# Designing a minibinder against a Bacillota DNA-binding protein

The target is a DNA-binding protein from Bacillota, or possibly one domain of it: MNLENTPDSIKKQYQALLDLMNKNPNSYSVSVTEAAKVLGMDVECLKAAAYQGRCPFAIGGDNGALTNRFTKIPKLAFWNFLNQNYTFQ

The starting binder is: SSRAELDAIVARLQRRLREKQREFQRRYDAIMAARRDARSSAERRAADRLYRRYQRDRGDEFDRLLGEAHEEYQEEMARSQ

The two are predicted to dock like this:
Amino acid sequence: MNLENTPDSIKKQYQALLDLMNKNPNSYSVSVTEAAKVLGMDVECLKAAAYQGRCPFAIGGDNGALTNRFTKIPKLAFWNFLNQNYTFQ
Amino acid sequence: SSRAELDAIVARLQRRLREKQREFQRRYDAIMAARRDARSSAERRAADRLYRRYQRDRGDEFDRLLGEAHEEYQEEMARSQ
Repeated sequence: MNLENTPDSIKKQYQALLDLMNKNPNSYSVSVTEAAKVLGMDVECLKAAAYQGRCPFAIGGDNGALTNRFTKIPKLAFWNFLNQNYTFQ
Repeated sequence: SSRAELDAIVARLQRRLREKQREFQRRYDAIMAARRDARSSAERRAADRLYRRYQRDRGDEFDRLLGEAHEEYQEEMARSQ
């Protein structure tokens, strides 16, 4: 990532992502709360998207059925998703 | 390209996790049916034991798949040097 011409808000998000990836190095997943912080999203909005299957980096939900509410956010999927959005040389 | 291969690793992980979630959903549904149909304290406790085992098995299997994908991703990053 080339930081020279990157807006400050993007630099802060990227640093928060790095911090999150390194925080629990033996864990393969991140919580919805942690992911929402990095994205600058409301936690309940992210939960709703994940439960409805509209969140590309989350696993879980049952398309609105409530029999087994479950959400998993793999570190790799979250990392890969955000790195697709950092289109820097 | 390195990017396309990294994307493929993550896509494959997500597909495998969804497949496993569907398998575990069927186990969950069977356990909840047994809990609902229980006619004694012993039957309820048996269903509760199956539920705790289900939780462990699900956690273990997801961690295994995530760990394998993590290794593949790191290996691909190294090859792309």

Every structure here, and every gain, loss or tie, is computed rather than measured.

## 1. What does Q14->F + H70->Q + Y73->F do to the starting binder?

This variant ranks better and becomes the running best. Binder Q14 hydrogen-bonds to the target's P56 backbone and touches I59, whereas F14 lies against F57, A58, I59, P74 and A77. Binder Q70 still meets target Y28, and F73 trades a hydrogen bond to target N80 for packing. Covering a hydrophobic patch with F14 plausibly helps, though the three replacements share the result.

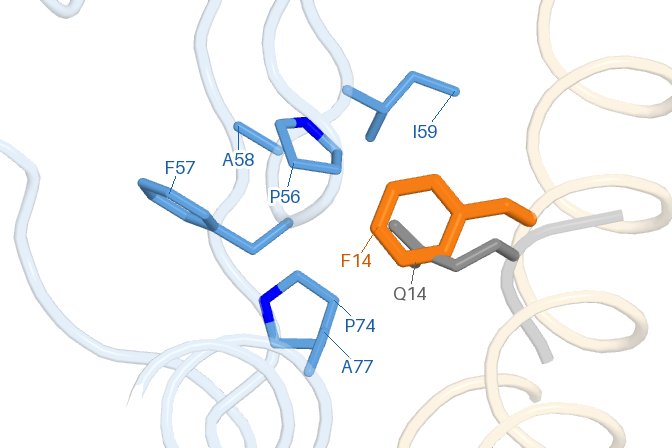
Q14->F is shown with the old side chain gray, the new one orange, and target residues, including F57, I59 and P74, blue. These views use one predicted model apiece and draw its polar contacts as dashes; only those that persist from model to model count as bonds in the text.

## 2. How does G67->A + A69->I + F73->Y fare?

It scores far below the running best. Binder A67 rests against target Y28, but I69 finds no lasting partner. Binder Y73 keeps target L76 while losing W79 and N80, and binder R3 loses its hydrogen bond to N80. Poorer contact with this target helix may explain the drop.

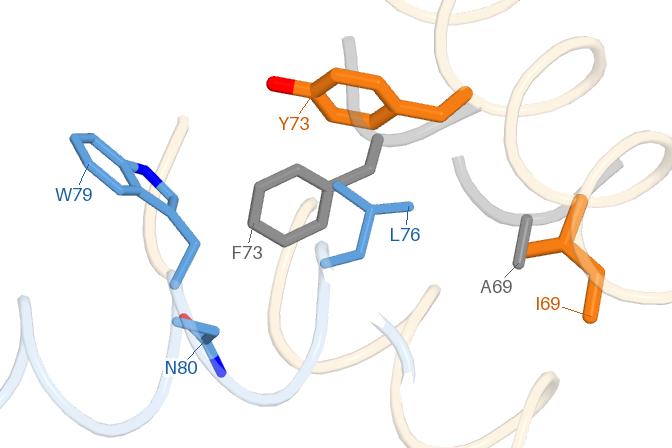
F73->Y + A69->I appears beside target L76, W79 and N80.

## 3. What about G67->R + A69->V?

The variant ranks worse. Binder R67 reaches target Y28, while V69, like the alanine, only grazes target L76. A salt bridge forms between binder D63 and target K72, but binder R3, L13 and F73 lose contacts with target N80, L76 and W79, respectively. Those losses seem to outweigh the gains.

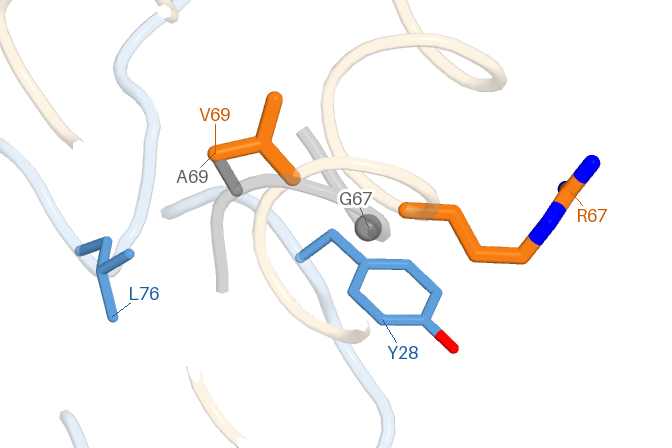
G67->R + A69->V is drawn with target Y28 and L76.

## 4. Where does M32->H rank?

It ranks about level and is not kept. Neither methionine nor histidine at this spot on the binder's first helix touches the target consistently, which probably explains the tie.

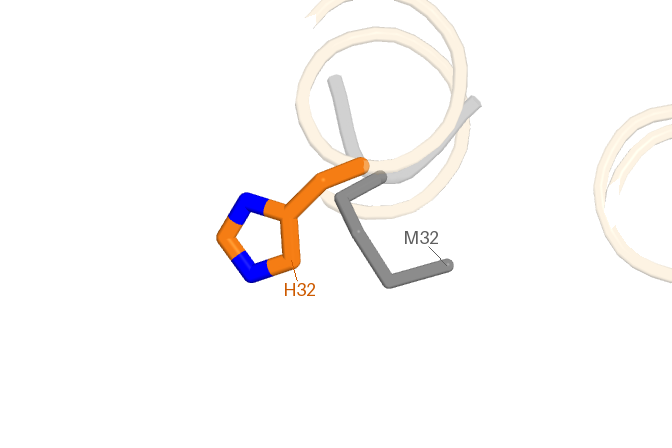
M32->H is shown with no target residue near enough to draw.

## 5. What follows from D7->L + Q25->E?

The design ranks far worse. Binder D7 hydrogen-bonds to target N80 and Q84, which a leucine side chain cannot do, and nearby binder R3 lets go of both too. Binder Q25 has no stable contact here, and E25 merely brushes target G61 and N63. The broken polar network is the likelier cause, though neither replacement is tested alone.

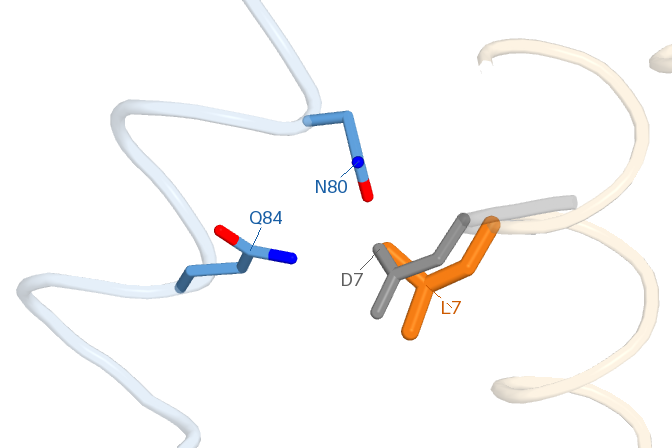
D7->L appears with target N80 and Q84.

## 6. How does R18->L + A69->L compare?

It scores far below the running best. Binder R18 and A69 only skim target I59 and L76, respectively, yet with both leucines the binder cannot be placed reliably. Such light contacts do not explain the result.

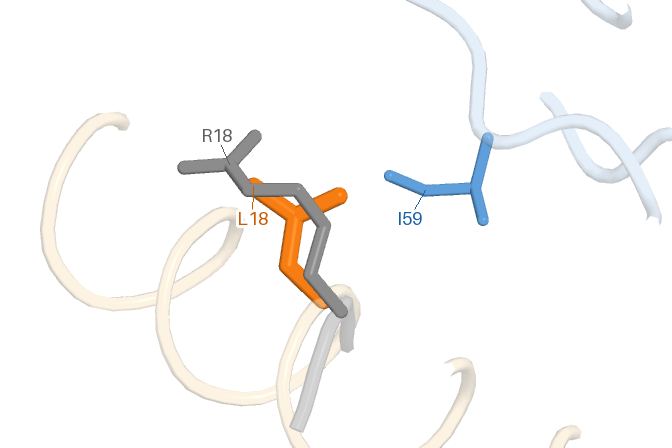
R18->L is shown beside target I59.

## 7. What happens with F14->H + F73->Y?

This pair ranks worse. Binder H14 retains target F57 and I59 but gives up A58, P74 and A77. Binder Y73 keeps its packing and adds a hydrogen bond to target N80. The smaller, more polar ring at 14 may cover the patch less well, but the tyrosine could also contribute.

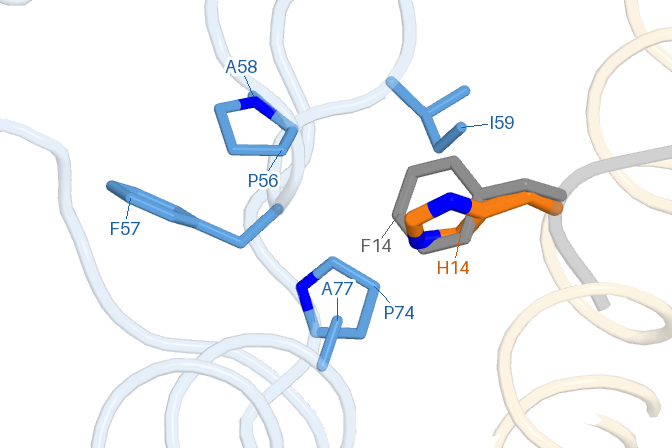
F14->H is drawn among target F57, A58, I59, P74 and A77.

## 8. And F14->I alone?

It scores below the running best. Binder I14 touches target F57, I59 and P74 but misses A58 and A77, and new hydrogen bonds from binder R18 to the target backbone do not make up the difference. Since isoleucine is also hydrophobic, the size and flat shape of phenylalanine appear to matter.

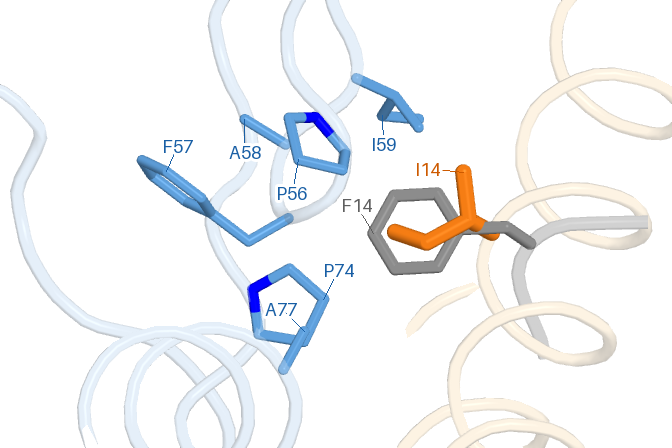
F14->I appears with target F57, A58, I59, P74 and A77.

## 9. What is the effect of Q21->K?

The variant ranks better, and K21 joins the running best. Binder Q21 leans on target F70, whereas K21 lies along I59 and G61 and hydrogen-bonds to the backbone of G60 and G61. Lysine probably suits this loop because its long chain can pack while its amino group reaches backbone carbonyls.

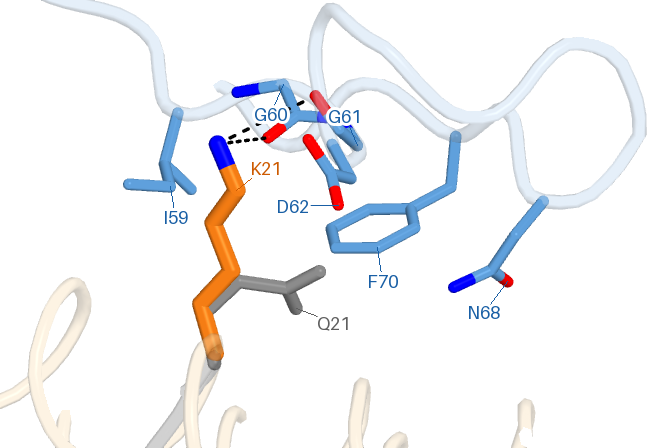
Q21->K is shown with target I59, G60, G61 and F70.

## 10. How does F14->E fare?

It ranks far worse, and no dependable binding arrangement is predicted. Glutamate removes the binder's ring from the patch around target F57 and P74, where burying a negative charge would probably be costly.

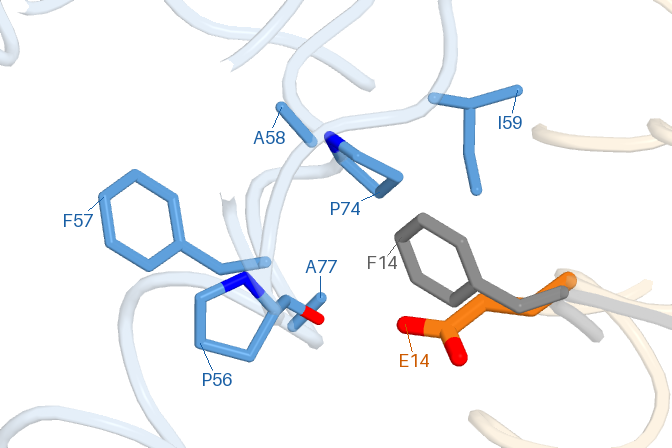
F14->E is drawn near target F57, I59, P74 and A77.

## 11. Where does F14->K land?

It scores far below the running best. Binder K14 hydrogen-bonds to the target's P56 backbone and touches I59, much like the original glutamine, but leaves F57, A58, P74 and A77. Binder K21 also loses its bond to target G60. A polar contact seems a poor exchange for the ring's broad packing.

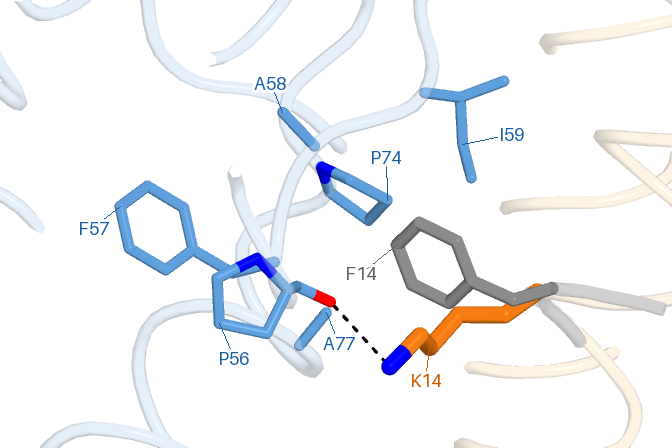
F14->K appears beside target P56, F57, I59 and P74.

## 12. What does Y28->D + F62->M + L66->G do?

The combination ranks far worse. Binder D28 stays against target N68 but lacks the tyrosine's hydrogen bond to T67. Binder M62 keeps target F70 and adds K72. Binder L66 spans target Y28, K72 and P74, whereas G66 scarcely reaches Y28. Glycine leaves a gap and tends to destabilize helices, making it a likely contributor.

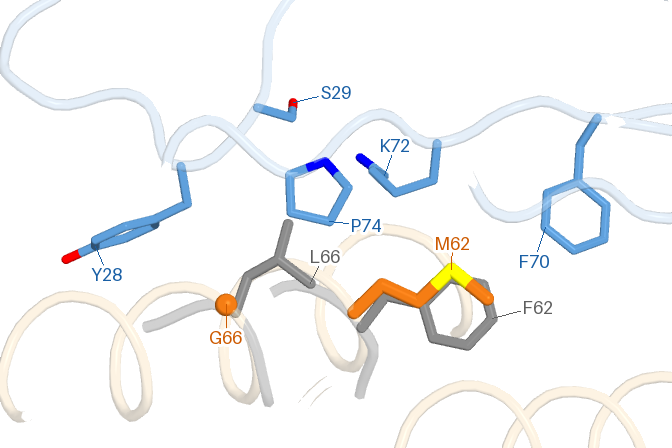
L66->G + F62->M is shown with target Y28, F70, K72 and P74.

## 13. How does R58->Q + L66->I compare?

It scores about the same, so the running best stands. Binder I66 preserves leucine's contacts with target Y28, K72 and P74, suggesting that a similar hydrophobic side chain can serve. Binder Q58 largely loses the arginine's contact with target F70, while binder A69 picks up target L76.

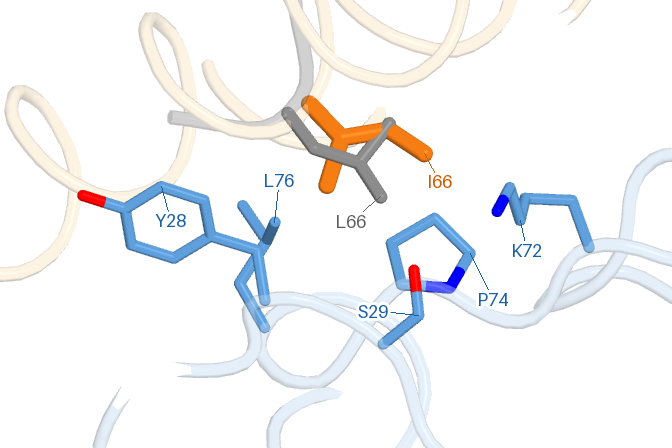
L66->I is drawn with target Y28, K72, P74 and L76.

## 14. What comes of D7->N + Y28->F?

This variant scores above the running best, and both replacements carry forward. Binder N7 keeps the hydrogen bonds to target N80 and Q84 without aspartate's charge. Binder F28 gives up a hydrogen bond to target T67 and packs along A65, T67 and N68. The removed charge, the broader loop contact or both could be responsible.

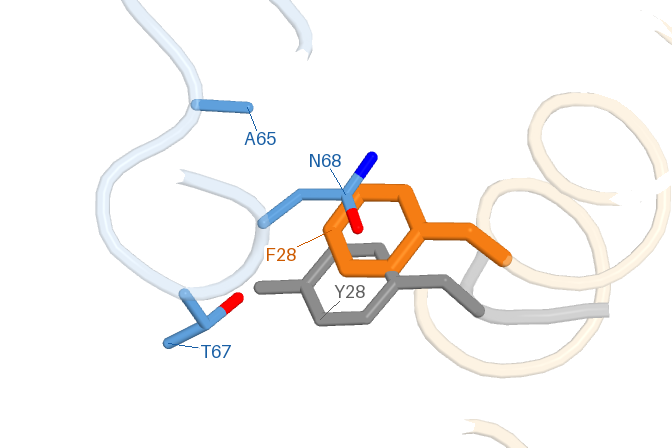
Binder Y28->F appears beside target A65, T67 and N68.

## 15. Where does Y51->N + R58->T + L66->R rank?

It ranks far worse, with no trustworthy placement on the target. In the running best, binder Y51 hydrogen-bonds to the target's T67 backbone, R58 engages target N68 and F70, and L66 meets target Y28, K72 and P74. The shorter side chains may fall short of the loop, and arginine near target K72 may be repelled, but these effects cannot be separated.

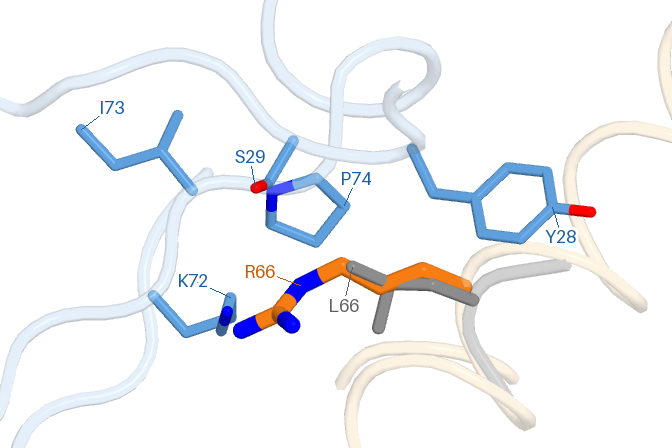
L66->R, overlaid on the earlier design's pose, is shown with target Y28, K72 and P74.

## 16. What does K21->A do?

The design scores below the running best. Binder K21 contacts target I59 and G61 and hydrogen-bonds to the G60 backbone, while alanine makes no lasting contact. This supports the idea that the position needs length and a hydrogen-bond donor.

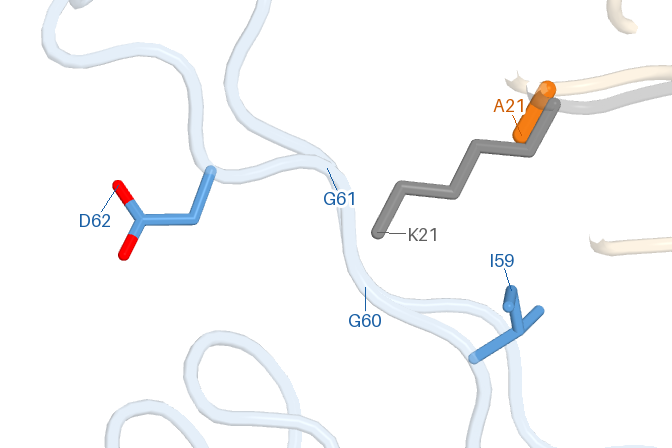
K21->A is drawn with target I59, G60, G61 and D62.

## 17. How does Q25->D + L66->I fare?

It roughly ties and is not adopted. Binder Q25 now touches target D62 and hydrogen-bonds to N68, whereas D25 only grazes N63. Binder I66 again preserves leucine's contacts. Binder K21 loses its bond to target G60 while binder Q70 gains one to the target's L76 backbone, so the changes may offset each other.

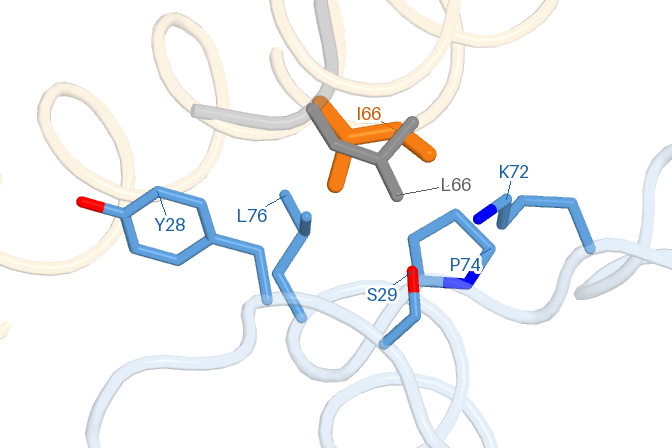
L66->I appears among target Y28, K72, P74 and L76.

## 18. What is the effect of L13->F?

The variant ranks far worse, and no convincing complex emerges. Binder L13 fits against target P74 and L76, next to binder F14. A larger, more rigid side chain may crowd that space, though without a reliable structure this remains a guess.

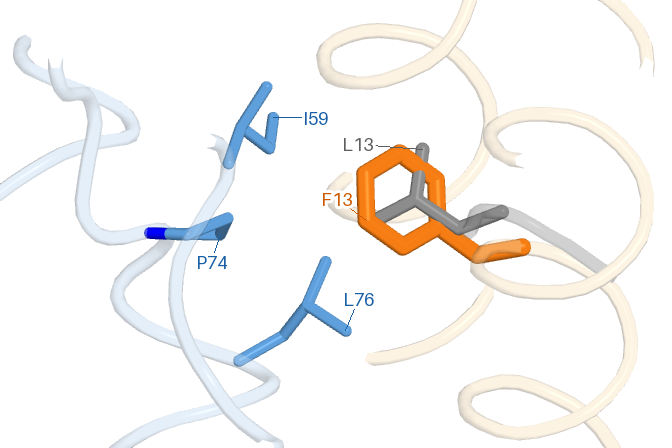
L13->F is shown with target I59, P74 and L76.

## What this target wants from a binder

The overall best design carries D7->N + Q14->F + Q21->K + Y28->F + H70->Q + Y73->F. It ranks far better than the start, and its interface is predicted with confidence.

Its sequence is: SSRAELNAIVARLFRRLREKKREFQRRFDAIMAARRDARSSAERRAADRLYRRYQRDRGDEFDRLLGEAQEEFQEEMARSQ

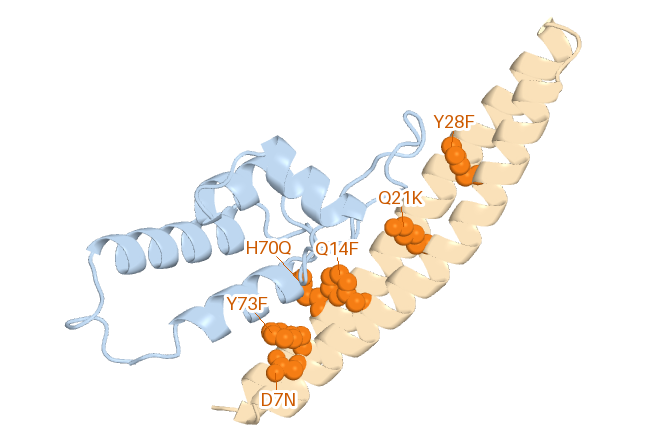
The final complex shows the target in pale blue and the binder in pale orange, with side chains that differ from the start as orange spheres.

The predictions favor a hydrophobic center. Binder F14 covers target F57, A58, P74 and A77, with L13 beside it and leucine or isoleucine at 66 against target Y28, K72 and P74. Binder phenylalanines at 28, 62 and 73 extend the packing to the target's A65–N68 loop, F70 and L76–N80 stretch, respectively, although none is tested alone.

Around that center, they favor hydrogen bonding: lysine at binder position 21 for the target's G60 backbone, and asparagine or aspartate at 7 for target N80 and Q84. The best design also retains binder Y51, Y54 and R58, which bond to target T67 or N68.

They disfavor charged or smaller side chains at binder position 14, phenylalanine at 13 and alanine at 21. On the weaker evidence of combined replacements, they also disfavor leucine at 7, glycine or arginine at 66, and larger hydrophobic residues in place of A69.